A nanobody on the helical surface of All7355

The nanobody discussed here covers a mostly helical surface of All7355, a protein from Nostocales, along with a loop at the end of the target chain. This surface mixes nonpolar side chains with charged and polar ones. All structures and outcomes below come from computation, and none has been measured.

Target sequence: MTDWNQKQERFLQYNIPTRLGHLATNLARIKSFCDDVTPQDVVASLLKESLYFIEWTVPNMVQTDVDQAAQIVELGRALTRWLFNWEKIRSDSTALTQVQTEVSLWSQRVLDMSGLLSESTALA

Starting binder sequence: QLQLVESGGGLVQAGGSMRLSCAASRNIALDDMGWHRQAPGKQRELVAKIMSDYGSYADSVKGRFTISRDNTKNTVYLQMNSLKVEDTAVYYCAADNKLTGRTYWGQGTQVTVSS

In silico complex, binder last:
Amino acid sequence: MTDWNQKQERFLQYNIPTRLGHLATNLARIKSFCDDVTPQDVVASLLKESLYFIEWTVPNMVQTDVDQAAQIVELGRALTRWLFNWEKIRSDSTALTQVQTEVSLWSQRVLDMSGLLSESTALA
Amino acid sequence: QLQLVESGGGLVQAGGSMRLSCAASRNIALDDMGWHRQAPGKQRELVAKIMSDYGSYADSVKGRFTISRDNTKNTVYLQMNSLKVEDTAVYYCAADNKLTGRTYWGQGTQVTVSS
């Protein structure tokens, strides 16, 4: 509990693009662990931390881009569903592959929202 | 581009402690940082990795080594306690950026544990 308060204080010092960068990075980490034999509590911890990042960021996003805020809320619903069902998902290869695909797409969408990398403009 | 420079290696007696540092040339808050080692005649192996606040360790070092990071100094540390002769190796710092898929390596620092 105390650790989460300190994490929140540090996280709120970041601007919105940086907060979204941390979120996108966690999603990419979750994707990577779906490919590996990984302790179950690592992915669950990443899911939980990502939900806190969303909770701490959406209120500020609503003020500047309500459509992006709504997408991040949609992501939060998916992460919640995965966290509650993680034991079942990780033992079902079809479900695991589906989560891996979805989290990879979300990581890219969140990264694009953040604007931290201009690789899409470089590729054009 | 990211440059990594390890320091803190050297000679130490078995049972002793040593702290390695890895200085990064840019902010590493979004990178997964890790320490690998390579003993003579062996393959390079992952020793410890830190992802956000989560550290993970090879079984051979659990309870003896601690990885940490200070993002304000762009520096990663490996605290090595209860050192064994088997820990003798070149230790490499690595950064893995999951958003770009790029991995960066340092030049390595020698750790020699004498009996």
């Amino acid at each position: 509990m105390t650790d989460w308060n300190q994490k929140q204080e540090r996280f709120l010092q970041y601007n919105i693009p940086t907060r979204l960068g941390h979120l996108a990075t966690n999603l990419a980490r979750i994707k990577s662990f779906c490919d590996d034999v990984t302790p179950q509590d690592v992915v669950a911890s990443l899911l939980k931390e990502s939900l806190y990042f969303i909770e701490w960021t959406v209120p500020n996003m609503v003020q500047t881009d309500v459509d992006q805020a709504a997408q991040i809320v949609e992501l939060g619903r998916a992460l919640t569903r995965w966290l509650f069902n993680w034991e079942k998902i990780r033992s079902d290869s079809t479900a695991l592959t589906q989560v891996q695909t979805e989290v990879s797409l979300w990581s890219q969408r969140v990264l694009d929202m953040s604007g931290l990398l201009s690789e899409s403009t470089a590729l054009a | 581009q990211l440059q990594l420079v390890e320091s803190g290696g050297g000679l130490v007696q078995a049972g002793g402690s040593m702290r390695l540092s890895c200085a990064a040339s840019r902010n590493i808050a979004l990178d997964d940082m890790g320490w690998h080692r390579q003993a003579p005649g062996k393959q390079r192996e992952l020793v410890a990795k830190i992802m956000s606040d989560y550290g993970s360790y090879a079984d051979s070092v659990k309870g003896r080594f601690t990885i940490s990071r200070d993002n304000t100094k762009n520096t990663v540390y490996l605290q090595m306690n209860s050192l064994k002769v088997e820990d003798t190796a070149v230790y490499y710092c690595a950064a893995d950026n999951k958003l770009t898929g790029r991995t960066y390596w340092g030049q390595g620092t020698q750790v020699t544990v004498s009996s």

Residues are numbered sequentially along each chain, without an antibody numbering scheme. The binder meets the target through its three variable loops, CDR1, CDR2 and CDR3. Each trial makes one mutation in the best binder so far, called the template, and is judged against it.

1. What is the likely effect of T100L, in CDR3? Prediction: likely a gain in binding. The binder's threonine only grazes target L117, whereas leucine rests against L123 in the target's terminal loop. This nonpolar contact plausibly explains the gain, which comes even though binder S52 loses its hydrogen bond to target E49. T100L enters the template.

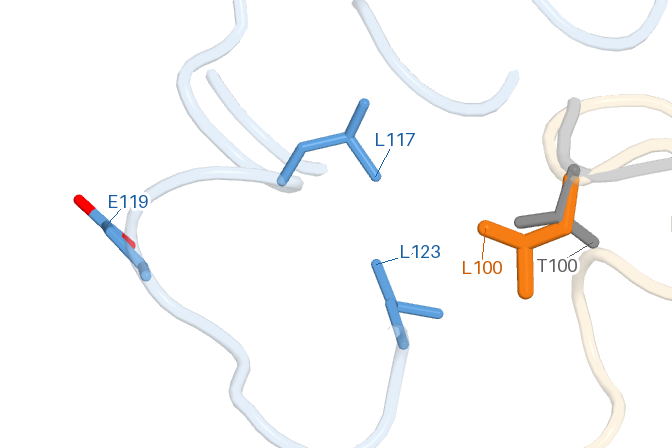
T100L with target L117, E119 and L123, showing the old side chain in gray, the new one in orange and target residues in blue. Throughout, dashed lines are the polar contacts of just the one model drawn; some don't hold up in repeat predictions, and the text doesn't count them.

2. Would K98Y, also in CDR3, strengthen how the binder grips the target? Prediction: no, binding stays roughly where it was. Lysine forms a hydrogen bond to target S32, while tyrosine lies against A28, R29 and S32. The broader contact seems to make up for the lost bond and no more, so the template keeps K98.

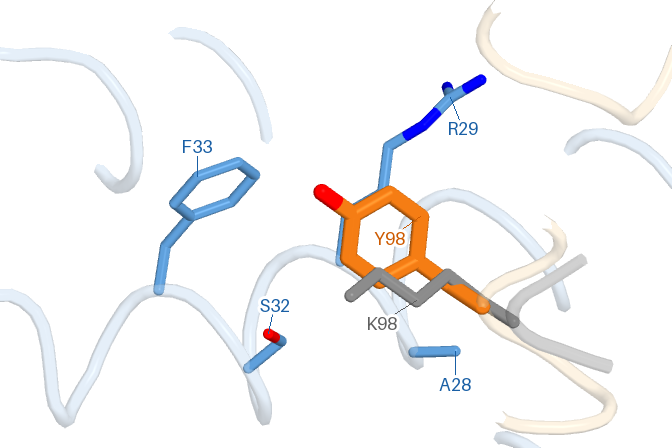
K98Y beside target A28, R29, S32 and F33.

3. Can D53R, in CDR2, be regarded as beneficial for engagement of the target? Prediction: no, it is highly detrimental. In the template, D53 forms salt bridges with target K7 and R10. With arginine, the binder cannot be placed reliably on the target. Reversing the charge probably turns attraction into repulsion, and D53 stays.

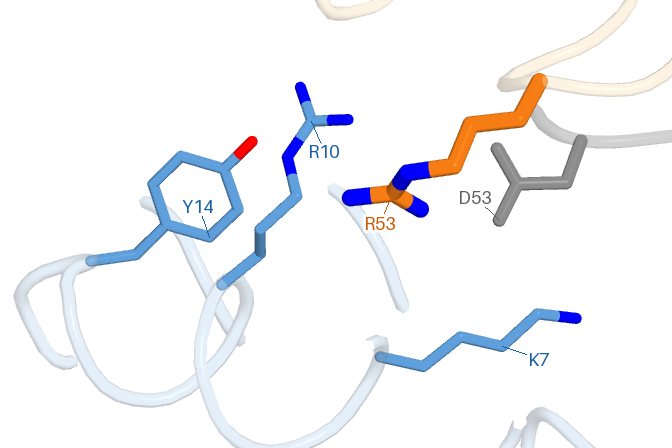
D53R with target K7, R10 and Y14.

4. What is the likely effect of L30G, in CDR1? Prediction: likely a large loss in binding. Leucine sits against target G21 and H22, and the glycine variant has no dependable binding arrangement. Because G21 lacks a side chain, it leaves room on the helix for a partner's, and glycine presumably leaves that room empty. L30 stays.

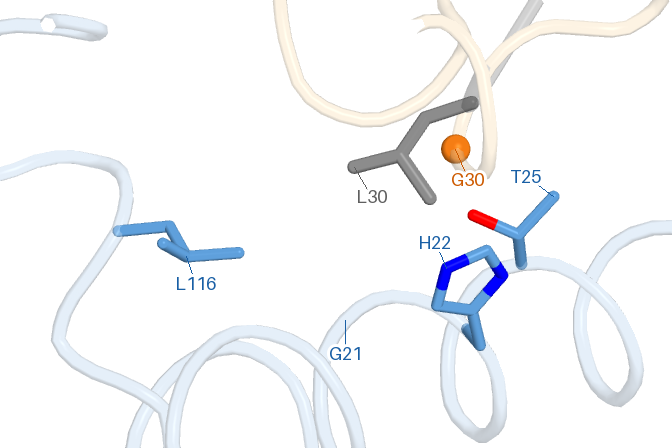
L30G near target G21, H22, T25 and L116.

5. Would K98T strengthen the binder's grip? Prediction: no, it weakens the grip greatly. Lysine reaches target S32 with a hydrogen bond, but with threonine the modelled complex is too uncertain to read. Since tyrosine is tolerated here, the trouble is more likely threonine's short, branched shape than the loss of charge. K98 is retained.

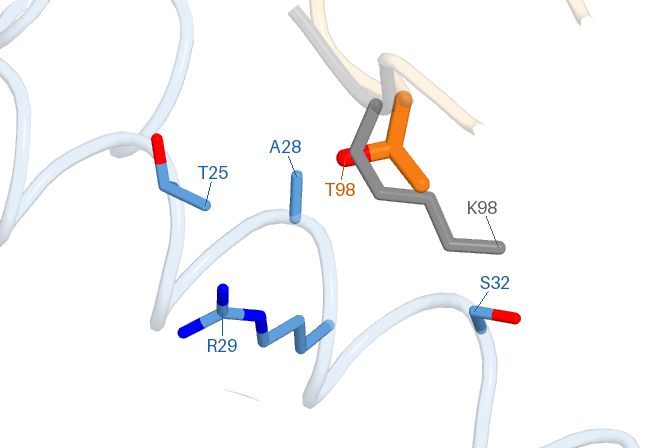
K98T laid onto the template's pose, with target T25, A28, R29 and S32.

6. Can L100V be regarded as beneficial for engaging the target? Prediction: no, it is inconsequential. Leucine touches target L123, while the shorter valine makes no lasting contact. The L123 contact may therefore matter less than trial 1 suggests, and nonpolar character itself may count. The template keeps L100.

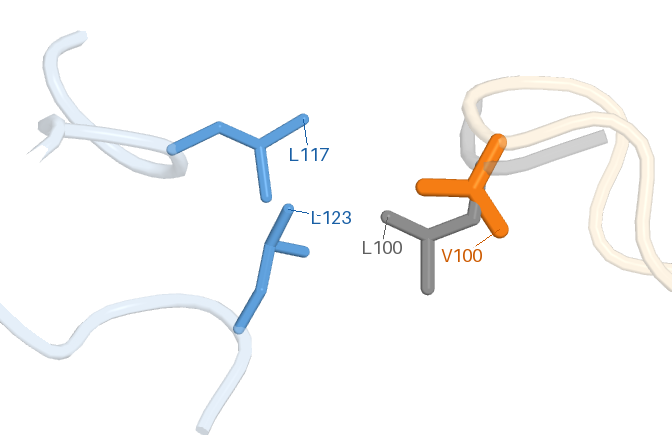
L100V with target L117 and L123.

7. What is the likely effect of D53K? Prediction: likely a large loss in binding. The aspartate that pairs with target K7 and R10 is gone, and no reliable complex emerges. Lysine and arginine differ in shape yet fare alike, which points to their shared positive charge as the problem. D53 remains.

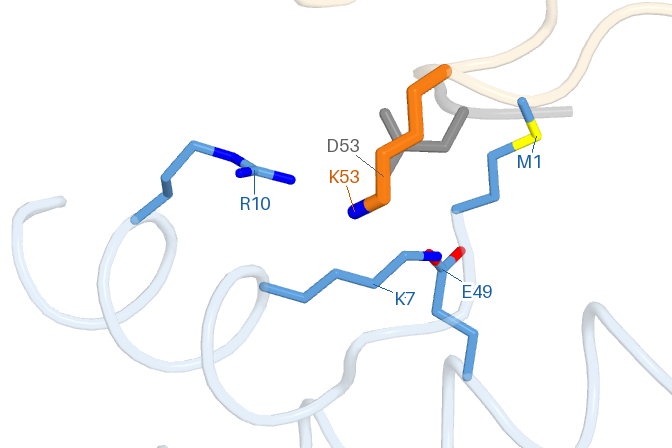
D53K laid onto the template's pose, with target M1, K7, R10 and E49.

8. Would M51F, in CDR2, strengthen how the binder grips the target? Prediction: yes, it strengthens binding. Methionine lies against target R29 and F33; phenylalanine keeps both and also reaches V42 and L46. The broad, rigid ring appears to fill this largely nonpolar patch better. Next door, binder S52 regains its hydrogen bond to target E49. M51F joins T100L in the template.

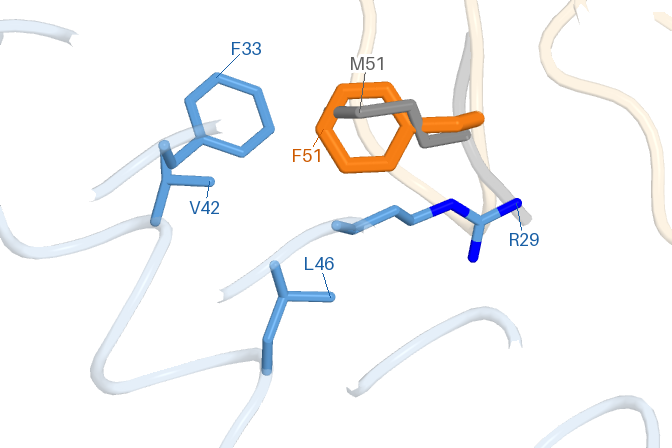
M51F among target R29, F33, V42 and L46.

9. Can S52R, in CDR2, be regarded as beneficial for engagement? Prediction: no, it is severely detrimental. Serine hydrogen-bonds to target E49, and although arginine could in principle pair with that glutamate, the variant finds no convincing position on the target. Arginine may be too bulky for the site, or be repelled by target K7 and R29. S52 stays.

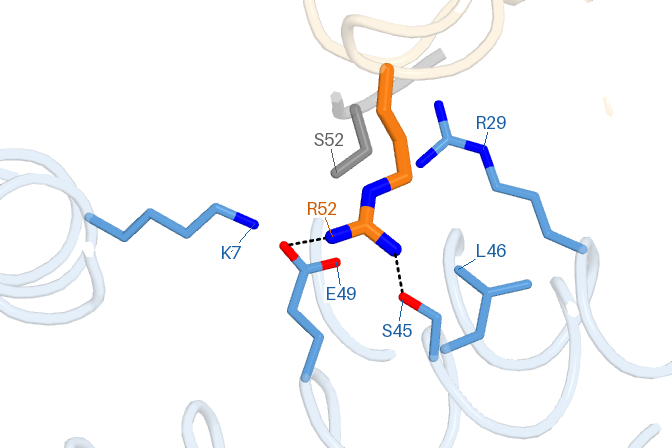
S52R with target K7, R29, S45, L46 and E49.

10. What is the likely effect of F51D? Prediction: likely a large loss in binding. The ring that covers target R29, F33, V42 and L46 gives way to a small acid, and the binder's placement becomes uncertain. Any attraction to R29 is probably outweighed by losing the ring and setting a charge against nonpolar side chains. F51 is kept.

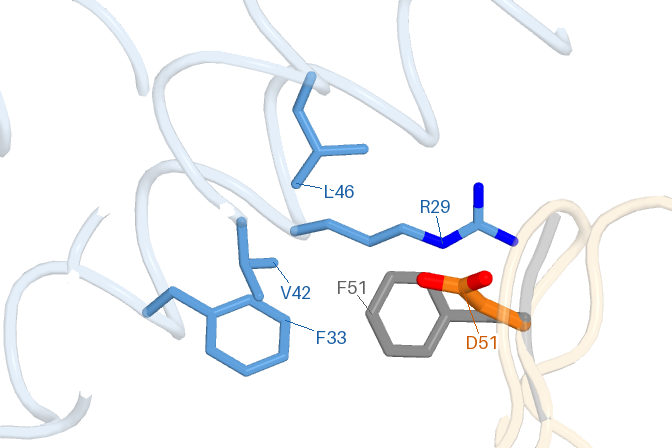
F51D laid onto the template's pose, with target R29, F33, V42 and L46.

11. Would L30V tighten the binder's hold on the target? Prediction: no, it weakens the hold sharply. Leucine meets target G21 and H22, whereas valine yields no trustworthy model of the complex. Being nonpolar is apparently not enough here: valine is shorter and branches near the backbone, so it may fail to reach the helix. L30 remains.

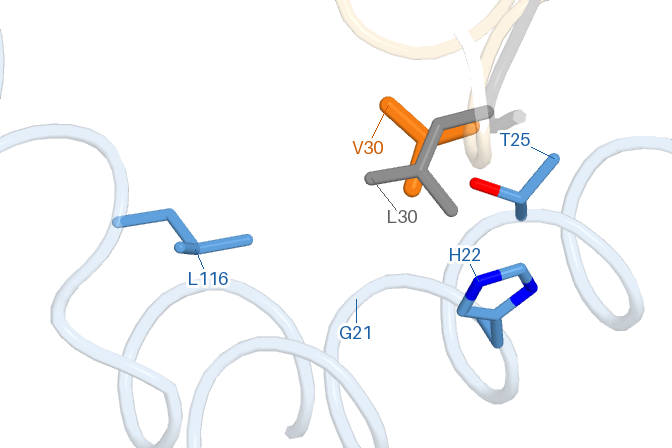
L30V near target G21, H22, T25 and L116.

12. Can S52D be regarded as beneficial for engagement of the target? Prediction: no, it is detrimental. Aspartate gains a salt bridge with target K7, but it replaces serine's hydrogen bond to target E49 with a negative charge close to that glutamate. The lost bond and the repulsion seem to cost more than the bridge returns. The template keeps S52.

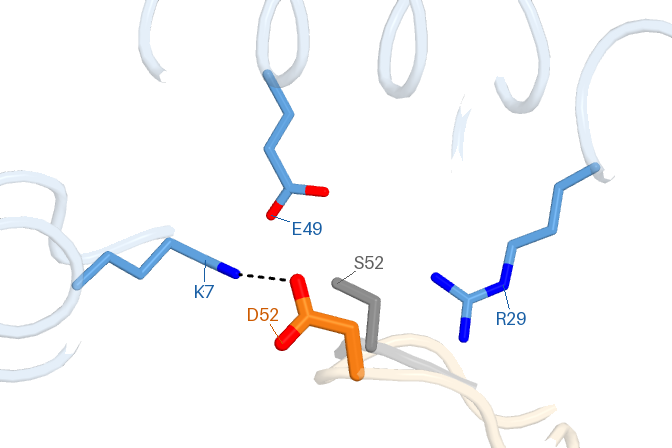
S52D with target K7, R29 and E49.

13. What is the likely effect of F51A? Prediction: likely a loss in binding. Alanine still touches target R29 but gives up F33, V42 and L46, although binder Y54 now leans on L46. The loss is milder than with aspartate, suggesting that an underfilled patch is less costly than one holding a charge. F51 stays.

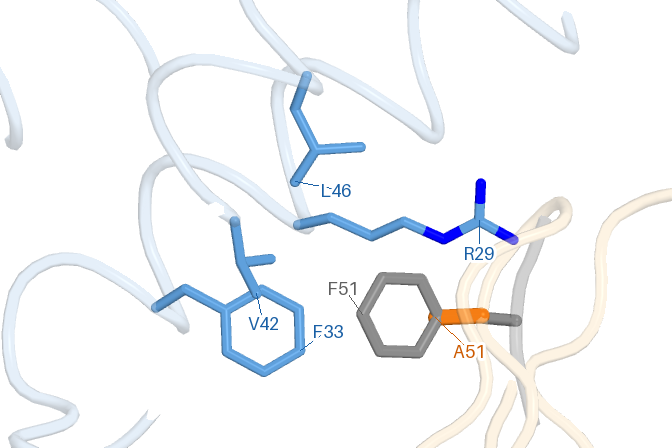
F51A among target R29, F33, V42 and L46.

14. Would L100K strengthen how the binder grips the target? Prediction: no, it weakens the grip. In the current template, L100 no longer touches the target consistently, and neither does lysine in its place. The contacts therefore do not explain the loss. L100 is retained.

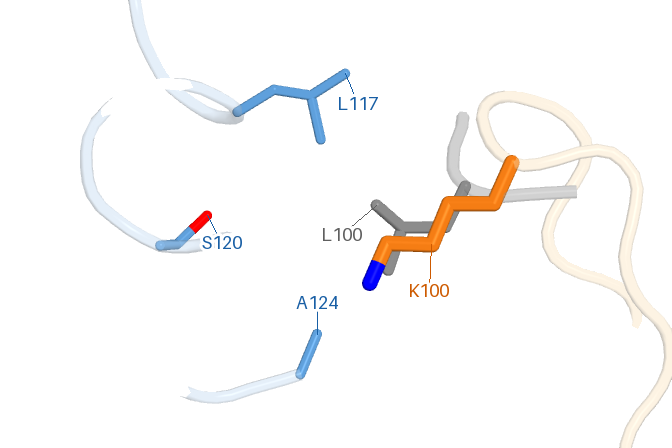
L100K with target L117, S120 and A124.

15. Can L100H be regarded as beneficial for engagement? Prediction: no, it is detrimental. Histidine brushes target L117 and S120 where leucine has no lasting contact, so again the contacts say little. Across the variants, leucine and valine appear to suit this position better than the more polar threonine, lysine and histidine. L100 stays.

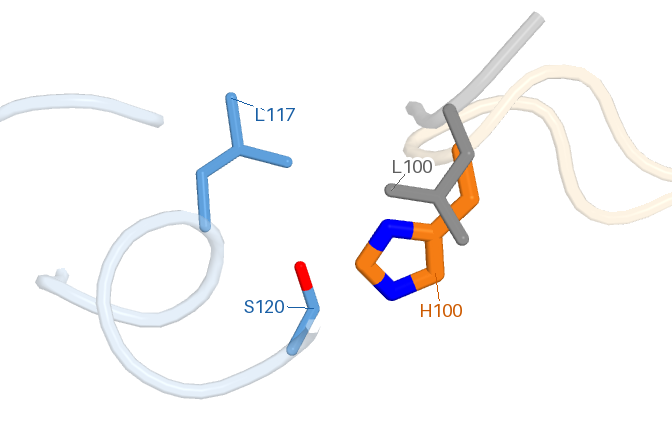
L100H with target L117 and S120.

16. What is the likely effect of D32L, in CDR1? Prediction: likely a large loss in binding. Aspartate forms a salt bridge with target R29, which leucine cannot do, and the variant has no well-defined bound position. That charge pair probably helps anchor the binder, and the template keeps D32.

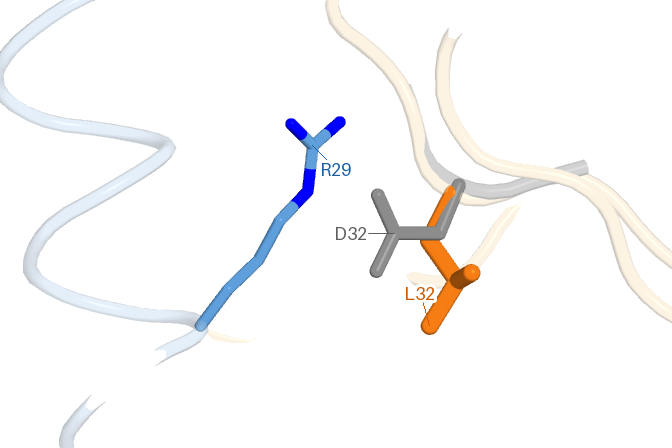
D32L laid onto the template's pose, with target R29.

17. Would L30F strengthen how the binder grips the target? Prediction: yes, it strengthens binding greatly. Phenylalanine keeps leucine's contacts with target G21 and H22 and adds T18, L116 and L123. Elsewhere, binder K98 settles against target A28, and binder L100 returns to target L123. The ring plausibly fills the space over G21 and bridges to the target's terminal region, in keeping with the poor showing of glycine and valine. L30F enters the template.

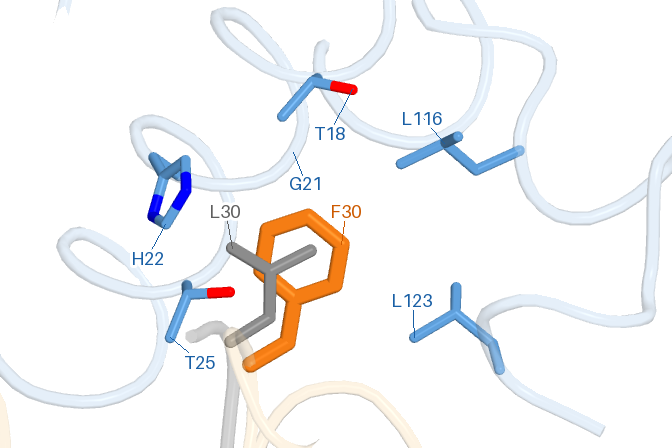
L30F among target T18, G21, H22, T25, L116 and L123.

The best design of the series carries L30F/M51F/T100L. It is predicted to bind far better than the starting binder, and its interface is modelled with confidence.

Final binder sequence: QLQLVESGGGLVQAGGSMRLSCAASRNIAFDDMGWHRQAPGKQRELVAKIFSDYGSYADSVKGRFTISRDNTKNTVYLQMNSLKVEDTAVYYCAADNKLLGRTYWGQGTQVTVSS

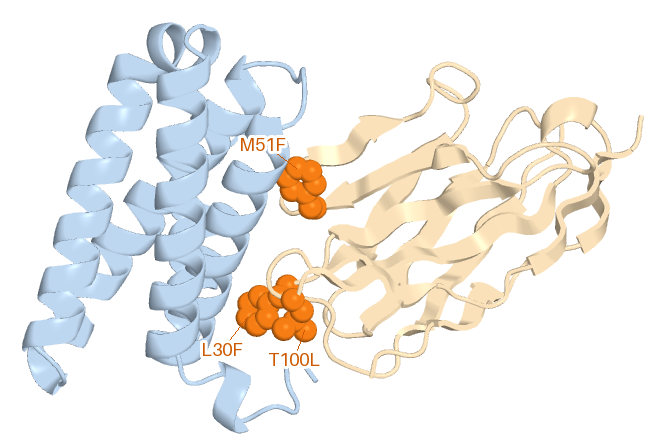
The whole final complex, with the target in pale blue, the binder in pale orange and the side chains of L30F/M51F/T100L as orange spheres.

What, then, does this target want from a binder? The predictions favor large nonpolar side chains at binder positions 30 and 51, with phenylalanine the best tried at each. F30 spans the target from T18, G21 and H22 to L116 and L123. F51 rests on target R29 and F33, although its earlier contacts with V42 and L46 do not persist in the final model.

Around these rings, the predictions favor matched polar partners: binder D32 opposite target R29, binder D53 opposite target K7, and the small hydroxyl of binder S52 opposite target E49. In CDR3 they favor a side chain with reach at position 98, lysine or tyrosine, and a nonpolar one at 100, leucine or valine. Binder Y54 meets target S45, and binder L99 lies against target A24, T25 and L111, but neither is varied, so their preferences remain open.

The predictions argue against small side chains at 30 or 51, especially an acid at 51, and against trading the acid at 32 for leucine. They also disfavor arginine or aspartate at 52, a positive charge at 53, threonine at 98 and polar side chains at 100.